# Mutations at the interface of an antibody Fv with ParE

The starting design was an antibody Fv modelled against a largely helical surface of the plasmid stabilization system protein ParE from Hyphomicrobiales. All structures and binding outcomes described here were predicted by computation, and none came from an assay.

Target: MTKFTPTAAAFIRKERSYLIGNSRAAARRFVEDIGSVVRMLNEYPQAGAELDLLKGTPLQGVRRWVKGNYTFDYELDAEGEAVVILVRHHAQDDPFLTYEPDDNEDCDP

Starting design: VH: QVQLQQSGAELVRPGTSVKVSCKASGYTFTDPDMEWIKQRPGQGLEWIGVIAPILGLANYNEKFRVKATLTADKSSSTAYMQLSSLTSDDSAVYFCAREDADYWGQGTLVTVSA VL: DIVMTQAAPSVPVTPGESVSISCRSSKSLDNSGGSHSLFWFLQRPGQSPQVLIYRASIRYSGVPDRFSGSGSGTAFTLRISRVEAEDVGVYYCMQDLDAKLTFGSGTRLEIK

The predicted pose of the binder on its target:
Amino acid sequence: MTKFTPTAAAFIRKERSYLIGNSRAAARRFVEDIGSVVRMLNEYPQAGAELDLLKGTPLQGVRRWVKGNYTFDYELDAEGEAVVILVRHHAQDDPFLTYEPDDNEDCDP
Amino acid sequence: QVQLQQSGAELVRPGTSVKVSCKASGYTFTDPDMEWIKQRPGQGLEWIGVIAPILGLANYNEKFRVKATLTADKSSSTAYMQLSSLTSDDSAVYFCAREDADYWGQGTLVTVSA
Amino acid sequence: DIVMTQAAPSVPVTPGESVSISCRSSKSLDNSGGSHSLFWFLQRPGQSPQVLIYRASIRYSGVPDRFSGSGSGTAFTLRISRVEAEDVGVYYCMQDLDAKLTFGSGTRLEIK
């Protein structure tokens, strides 16, 4: 079963509350998109693309799935189930675009 | 063949709590929202709140924010509304209704009597 | 809050006549794309409400074509042609534009 971190779940709750106050139709579509992502990740947890920009970093293995106007970043737990760690609207900055490990001299064995 | 089947009538004392159930069938329970609506005898319709079952995401009419708690059990396809600290003002018929109000439960009469 | 007003608490009707039920909102219910966030329901005695019209003018599946909805902005009308005895009940308008769903106070259709 796909899980959401407290941070991801809080974003979803806040976003739905915002959307429903402005457009119930948009809020409905947002929840439908979440349901679609959950069903997809339950069945195909490895379907999201690994983020190339995180390759070779401590954040390696984070996967991304896009649905509607939102990006779902997730990792696989020890049982191979998806854990969504970040949800963002496409108008928001991608936090991983500014993640640049230095030359990783402290992290390399 | 969408159906929303609500739990039976409740006769309860002031100051107690009651939990009304709404069992859904004939559709994917987690996808549409579920609305809860109050109707006092001989009066109009008043929106209590809405729940999106996927993560238990509830939004409430401010009037009911302390009175009502909306939950959902995905494994049984059942939405719940708990009413707390009951008073005679809570005596009403309570409906669950699917998103777009296209299907309504049959209603649950709650009577609060000393 | 969007206040929904149904000015007539009841409308008497003779079977076979046509009637109109009015609903006004305190805020425009227009959406982008030309649709409207307005519903009409009928609640027959002892029954749950049933949807008749959504998006102000679209009949829900199975609703007879003698029911029609019209209007835009803040003013909406439900028209019932050739009223039948089974049409007796209370008619509610409702808006779903914002988070809080609000209903009109209802208009009772009564046989005269």

Binder residues are marked HC (heavy chain) or LC (light chain) and numbered sequentially along each chain. Acidic side chains formed salt bridges with ParE arginines: HC Asp31 with Arg39, HC Asp33 with Arg16, HC Glu35 with Arg24, and HC Glu99, HC Asp100 and LC Asp96 with Arg28. In CDR-H2, HC Ile54 and HC Leu55 covered nonpolar surface, while CDR-L3 lay against ParE Ile20 and Arg24.

## Trial 1

LC Leu97Trp and LC Asp98Trp placed adjacent indole rings in CDR-L3. The leucine had grazed ParE Ser23 and Arg24, and the aspartate ParE Ile20, Gly21 and Arg24. The pair was predicted to be affinity-reducing, so the starting design remained the running best. The variant could not be placed reliably on ParE, perhaps because the rings crowded this loop.

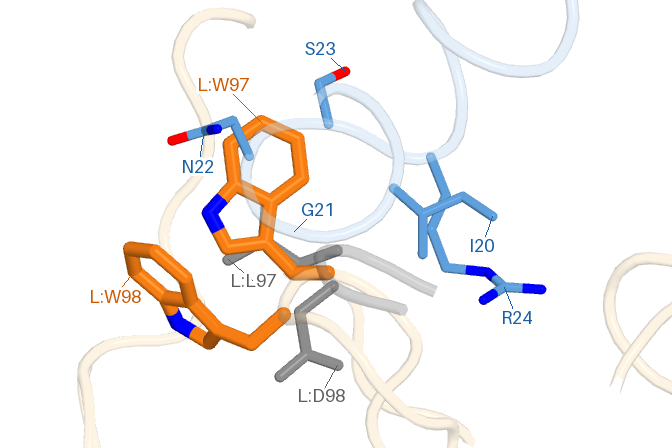
LC Leu97Trp and LC Asp98Trp with ParE Ile20 to Arg24, showing old side chains in gray, new ones in orange and target residues in blue. Each close-up shows one of several predicted models, with close polar atoms joined by dashes; the text goes by what most predictions agree on, which may be fewer bonds.

## Trial 2

HC Pro32Phe in CDR-H1 was combined with LC Asp96Ser and LC Asp98Arg in CDR-L3. The proline had lacked a lasting contact, LC Asp96 had paired with ParE Arg28, and LC Asp98 had brushed the surface. The prediction was a better binder, which became the running best.

HC Phe32 lightly touched ParE Arg28, and LC Ser96 grazed ParE Arg24. That arginine also gained backbone hydrogen bonds with LC Leu97 and LC Arg98 and a salt bridge with HC Asp100, while HC Glu99 no longer sat near the like charge of ParE Glu32. Fuller engagement of ParE Arg24 may explain the gain, although no mutation was isolated.

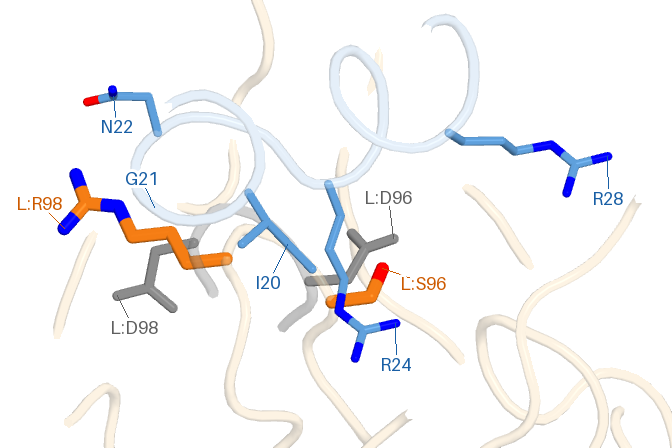
LC Asp98Arg and LC Asp96Ser with ParE Ile20, Gly21, Asn22, Arg24 and Arg28.

## Trial 3

LC Leu97Glu and LC Arg98Asp replaced CDR-L3 residues that had made backbone hydrogen bonds with ParE Arg24. Introducing them brought a decline in predicted binding, and they were dropped. LC Asp98 kept its bond, but LC Glu97 lost its own and only skimmed ParE Asn22. The added negative charge may have shifted the loop, even beside a basic surface.

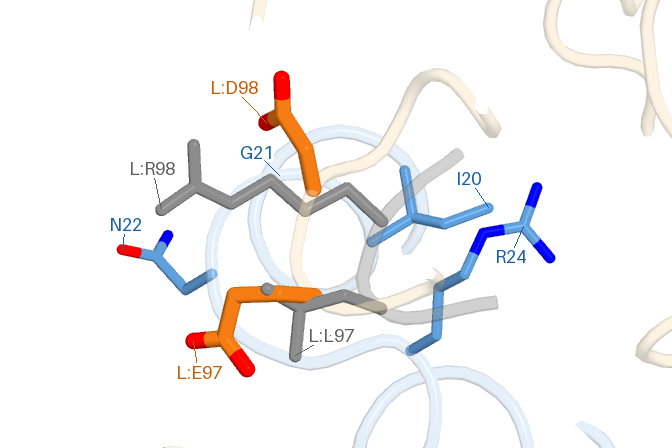
LC Arg98Asp and LC Leu97Glu with ParE Ile20, Gly21, Asn22 and Arg24.

## Trial 4

LC Asn31Asp and LC Ser37Tyr altered CDR-L1 positions with no consistent target contact. The pair was computed to be roughly affinity-neutral and was not kept. The aspartate stayed free and the tyrosine just reached ParE Ala25, probably burying too little surface to matter.

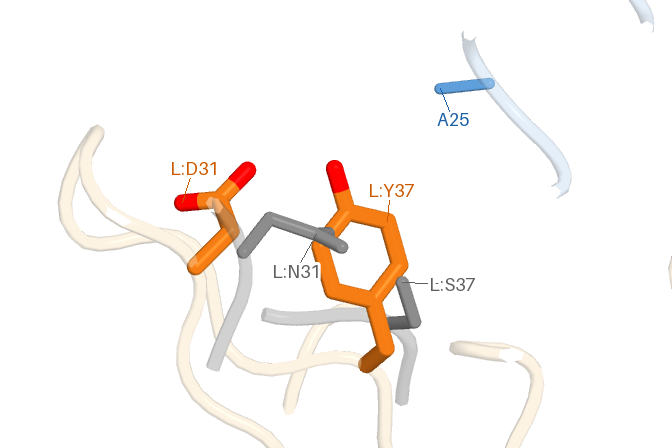
LC Ser37Tyr and LC Asn31Asp with ParE Ala25.

## Trial 5

HC Ala52Gln and HC Asn59Glu in CDR-H2 accompanied LC Leu101Asp in CDR-L3. The alanine had rested against ParE Arg16, the asparagine had hydrogen-bonded to it, and the leucine had lain along ParE Arg24. The variant was modelled as a far worse binder and discarded. No dependable binding orientation emerged. Acids placed near arginines may have cost more in desolvation and lost packing than they returned.

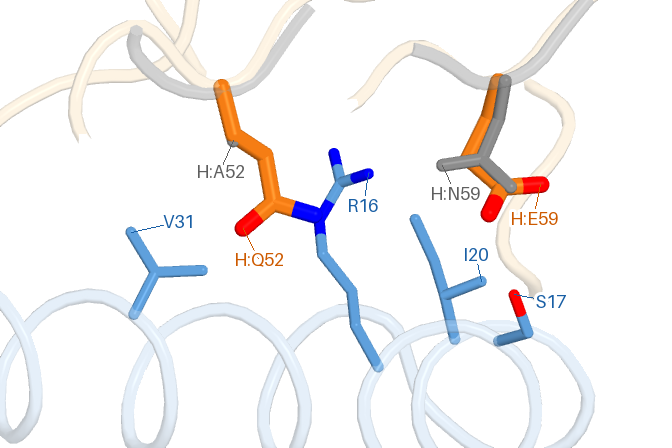
HC Asn59Glu and HC Ala52Gln, overlaid on the earlier pose, with ParE Arg16, Ser17, Ile20 and Val31.

## Trial 6

HC Ala52Asn changed the alanine against ParE Arg16, and LC Lys100Pro changed a CDR-L3 residue without a stable contact. Together they improved predicted binding and were carried forward.

HC Asn52 lightly met ParE Arg16 and Val31, and the proline stayed off the target. HC Leu55 moved from ParE Ile12 to Val31 and Ile34, and HC Asn59 gained packing with ParE Ile20. HC Asp31 lost its salt bridge, and HC Ile54 left ParE Ile34. A resettled CDR-H2, a stiffer CDR-L3 or both could have been responsible.

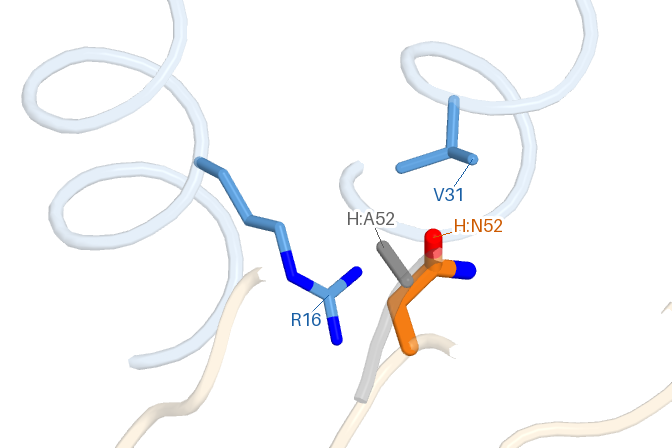
HC Ala52Asn with ParE Arg16 and Val31.

## Trial 7

HC Ile54Phe in CDR-H2 was paired with LC Gly33Asp in CDR-L1. Neither old residue had held a persistent contact in the running best. The pair was predicted to be affinity-enhancing and was adopted. The phenyl ring lay against ParE Ile34 and Gly35, whereas the aspartate found no partner. Glycine leaves room on a helix surface for a flat ring, which plausibly helped, but the mutations were not tested separately.

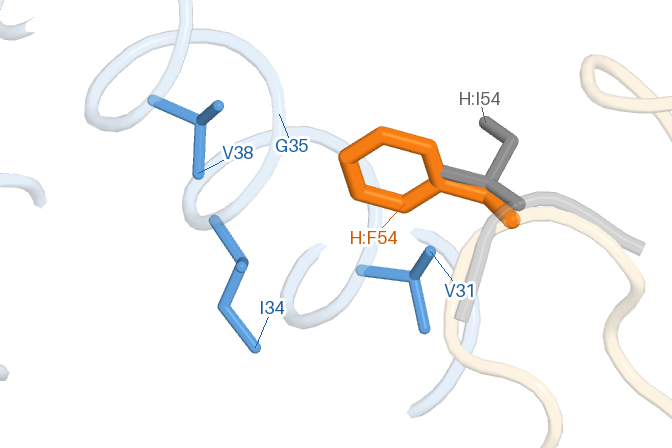
HC Ile54Phe with ParE Val31, Ile34, Gly35 and Val38.

## Trial 8

HC Glu35Gln in CDR-H1 and HC Asp100Trp in CDR-H3 replaced acids that had both paired with ParE Arg24, the aspartate also reaching ParE Arg28. The prediction was a much weaker binder, and the running best stood. The complex had no well-defined arrangement, consistent with lost charge pairing, excess bulk or both.

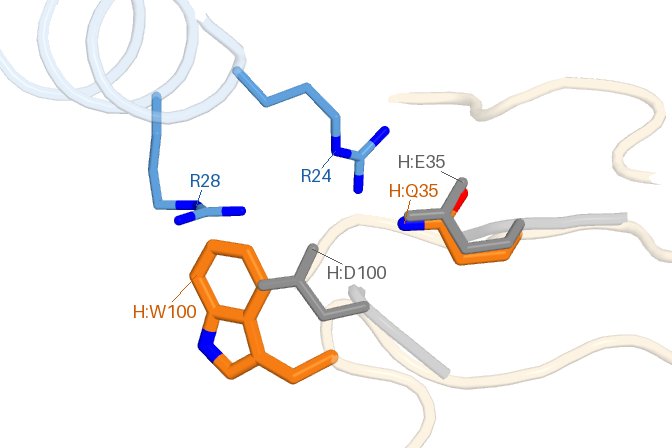
HC Asp100Trp and HC Glu35Gln, overlaid on the earlier pose, with ParE Arg24 and Arg28.

## Trial 9

LC Asp30Val and LC Ser37Tyr replaced CDR-L1 residues that had not steadily engaged ParE. They produced no clear shift in predicted binding and were left out. The valine remained unengaged, and the tyrosine brushed ParE Ala25 and Arg28, apparently too lightly to help.

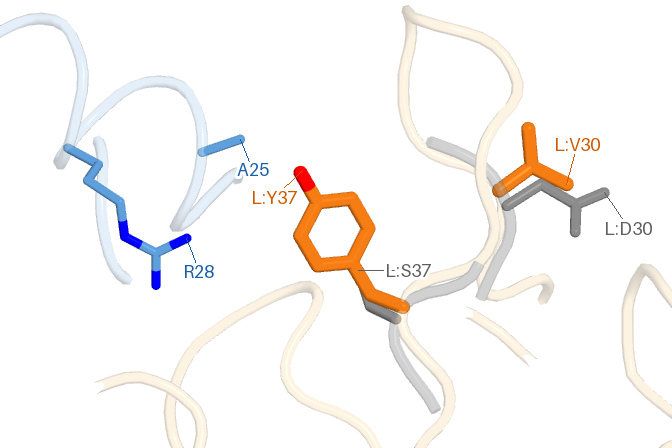
LC Ser37Tyr and LC Asp30Val with ParE Ala25 and Arg28.

## Trial 10

LC Asn31Asp and LC Ser37Tyr were repeated on the newer running best, where both positions still lacked regular contacts. They were again computed to be about affinity-neutral and were not retained. LC Asp31 now hydrogen-bonded to ParE Ser23, and LC Tyr37 grazed ParE Ala25. LC Arg55 also approached ParE Arg28, and that repulsion may have offset any benefit.

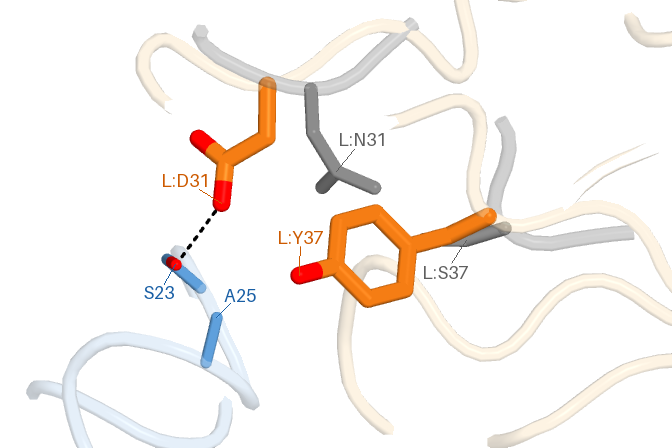
LC Asn31Asp and LC Ser37Tyr with ParE Ser23 and Ala25.

## Trial 11

LC His36Gln and LC Ser37Tyr changed CDR-L1 neighbours that had no sustained contact. The variant was modelled as a comparable binder, leaving the running best unchanged. The glutamine gained no partner and the tyrosine skimmed ParE Ala25 and Arg28, suggesting that this loop lay at the rim of the interface.

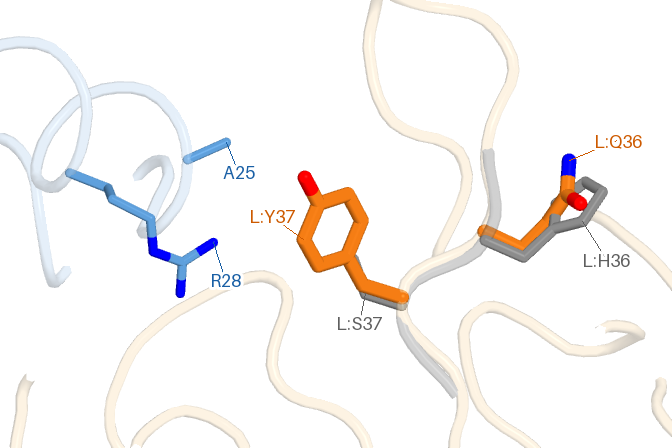
LC Ser37Tyr and LC His36Gln with ParE Ala25 and Arg28.

## Trial 12

LC Asn31Asp in CDR-L1 was joined by LC Tyr60Phe in CDR-L2, both at positions without firm target contact. Introducing them left predicted binding about level, and neither was kept. The new side chains did not engage ParE. Elsewhere, LC Ser96 gained a hydrogen bond to ParE Arg24 and HC Phe54 lost its packing with ParE Ile34, changes that may have cancelled.

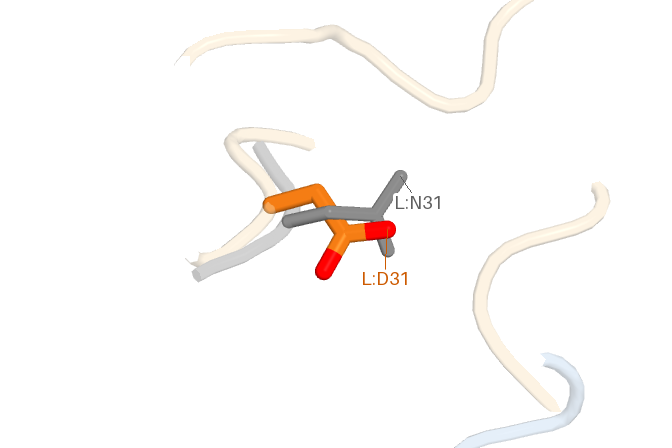
LC Asn31Asp, with no ParE residue near enough to be drawn.

## Trial 13

LC Leu97Phe and LC Leu101Lys altered CDR-L3 residues that had held ParE Arg24, through a main-chain hydrogen bond and through packing, respectively. The pair was predicted to be strongly affinity-reducing and was rejected. No trustworthy placement was found. Lysine beside the arginine was a likely source of repulsion, although the ring may also have interfered.

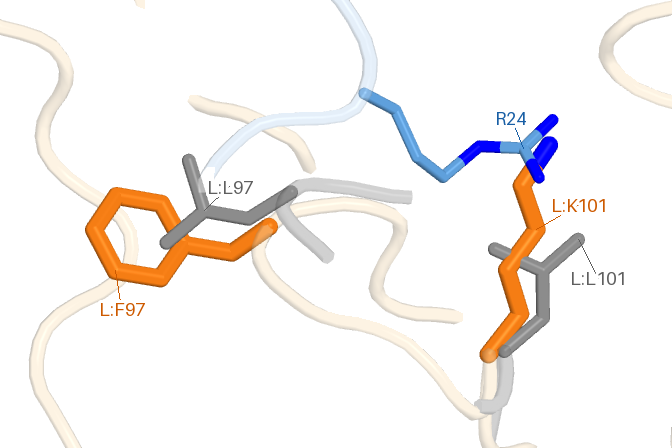
LC Leu97Phe and LC Leu101Lys, overlaid on the earlier pose, with ParE Arg24.

## Trial 14

HC Asn59Leu, HC Asp100Tyr and LC Leu101Ile were made together. The asparagine had hydrogen-bonded to ParE Arg16 and Ser17 and touched Ile20, the aspartate had bridged ParE Arg24 and Arg28, and the leucine had flanked ParE Arg24. The result was expected to bind worse and was set aside.

The Fv sat differently. HC Leu59 met ParE Arg39, Met40, Glu43 and Tyr44, HC Tyr100 lay against ParE Glu32 and Arg39 and hydrogen-bonded to the Gly35 backbone, and LC Ile101 grazed ParE Arg39. Losing polar anchors probably released the original orientation.

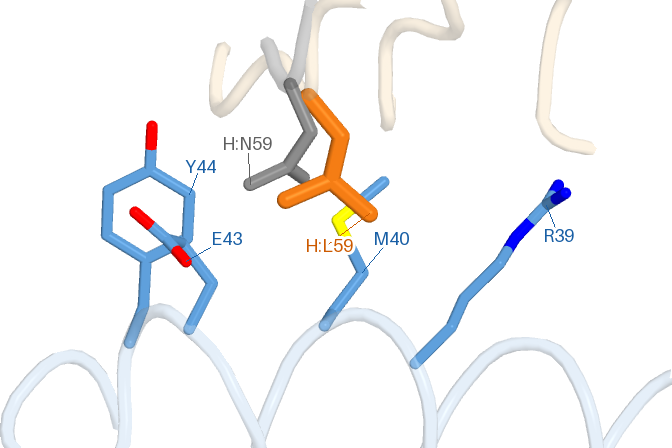
HC Asn59Leu with ParE Arg39, Met40, Glu43 and Tyr44, the old binder overlaid on the new pose.

## Trial 15

HC Phe54Tyr added a hydroxyl to the ring on ParE Ile34 and Gly35, and HC Glu99Tyr replaced a CDR-H3 acid paired with ParE Arg28. Predicted binding declined, and the running best was retained. HC Tyr54 kept only ParE Gly35. HC Tyr99 rested against ParE Arg24 and Arg28, but the latter lost its salt bridges to CDR-H3, including that with HC Asp100. Aromatic packing seemingly did not make up for these losses.

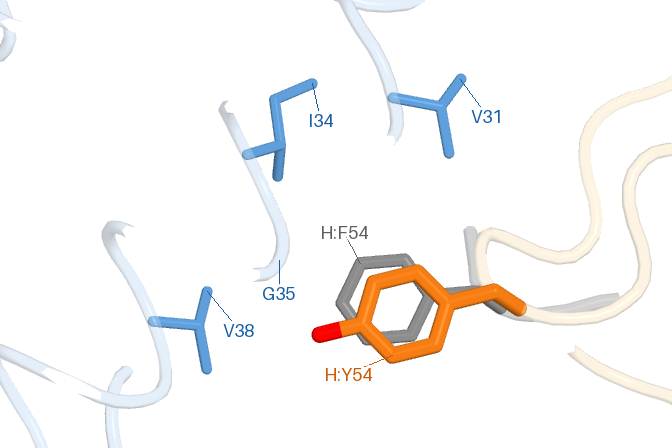
HC Phe54Tyr with ParE Val31, Ile34, Gly35 and Val38.

## Trial 16

HC Asp33Thr, HC Leu55Tyr and LC Ser96Asp spanned CDR-H1, CDR-H2 and CDR-L3. The old residues had supplied, respectively, a salt bridge to ParE Arg16, packing with ParE Val31 and Ile34, and a backbone hydrogen bond to ParE Arg24. The set was computed to be sharply affinity-reducing and was dropped. In an altered pose, HC Thr33 met ParE Ser17, HC Tyr55 met ParE Tyr18, and LC Asp96 scarcely reached ParE Arg24. The missing salt bridge or the larger ring may have displaced the Fv.

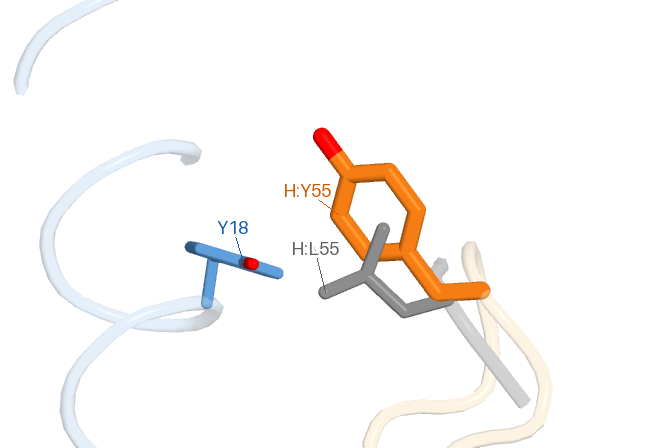
HC Leu55Tyr with ParE Tyr18, the old binder overlaid on the new pose.

## Trial 17

HC Phe54Leu and HC Leu55Gln changed the residues covering ParE Val31, Ile34 and Gly35, while HC Glu99Asp shortened an acid that had packed and paired with ParE Arg28. The prediction was a far poorer binder, which was not adopted. HC Leu54 only brushed ParE Gly35, HC Gln55 kept ParE Ile34 alone, and HC Asp99 retained the salt bridge without the packing. Reduced nonpolar burial was the likely cause.

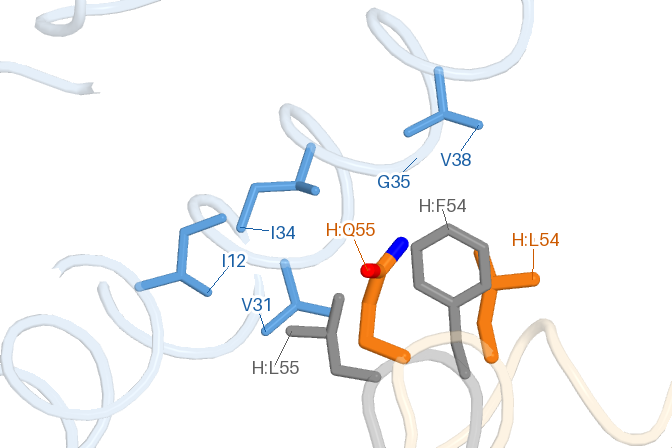
HC Leu55Gln and HC Phe54Leu with ParE Ile12, Val31, Ile34, Gly35 and Val38.

## Trial 18

HC Val50Ala in CDR-H2 was combined with HC Asp100Ser and LC Leu101Ile. The valine had grazed ParE Arg16 and Ile20, the aspartate had bridged ParE Arg24 and Arg28, and the leucine had lain against ParE Arg24. These mutations brought a steep fall in predicted binding and were discarded. The variant had no convincing docked position, plausibly because the acid was lost, though the aliphatic changes may have contributed.

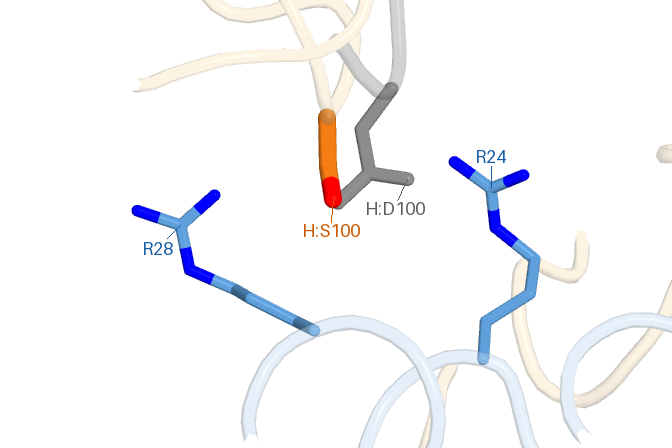
HC Asp100Ser with ParE Arg24 and Arg28.

## The final design and what ParE wants from a binder

The overall best came from trial 7 and carried HC Pro32Phe, Ala52Asn and Ile54Phe with LC Gly33Asp, Asp96Ser, Asp98Arg and Lys100Pro. It was predicted to bind far better than the starting design, through a confidently modelled interface.

Final design: VH: QVQLQQSGAELVRPGTSVKVSCKASGYTFTDFDMEWIKQRPGQGLEWIGVINPFLGLANYNEKFRVKATLTADKSSSTAYMQLSSLTSDDSAVYFCAREDADYWGQGTLVTVSA VL: DIVMTQAAPSVPVTPGESVSISCRSSKSLDNSDGSHSLFWFLQRPGQSPQVLIYRASIRYSGVPDRFSGSGSGTAFTLRISRVEAEDVGVYYCMQSLRAPLTFGSGTRLEIK

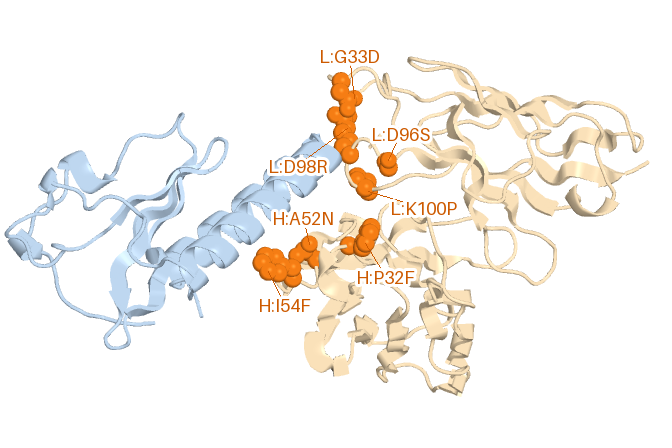
The final complex, with ParE in pale blue, the binder in pale orange and side chains that differ from the start as orange spheres.

The predictions favored precisely placed acids: HC Asp33 facing ParE Arg16, HC Glu35 facing ParE Arg24, HC Glu99 facing ParE Arg28, and HC Asp100 between the last two arginines. They also favored nonpolar cover for ParE Val31, Ile34 and Gly35, supplied by HC Phe54 and HC Leu55 beside the compact HC Asn52. Nearby, HC Leu57 lay on ParE Ile12, Arg13 and Arg16, and the neutral amide of HC Asn59 suited ParE Arg16 and Ser17.

In CDR-L3, the preferred arrangement held ParE Arg24 through backbone hydrogen bonds at LC Ser96 and LC Leu97 and packing by LC Leu101. LC Arg98 rested on ParE Gly21 and Asn22, and LC Ala99 bonded to the main chain of ParE Ile20.

The predictions disfavored variants that removed the anchoring acids, put either charge at LC position 101, made the CDR-H2 nonpolar patch smaller or more polar, or loaded LC positions 97 and 98 with tryptophans or acids. Trials confined to CDR-L1 and CDR-L2 made little predicted difference. Because every trial combined mutations, these preferences for individual positions remained inferences.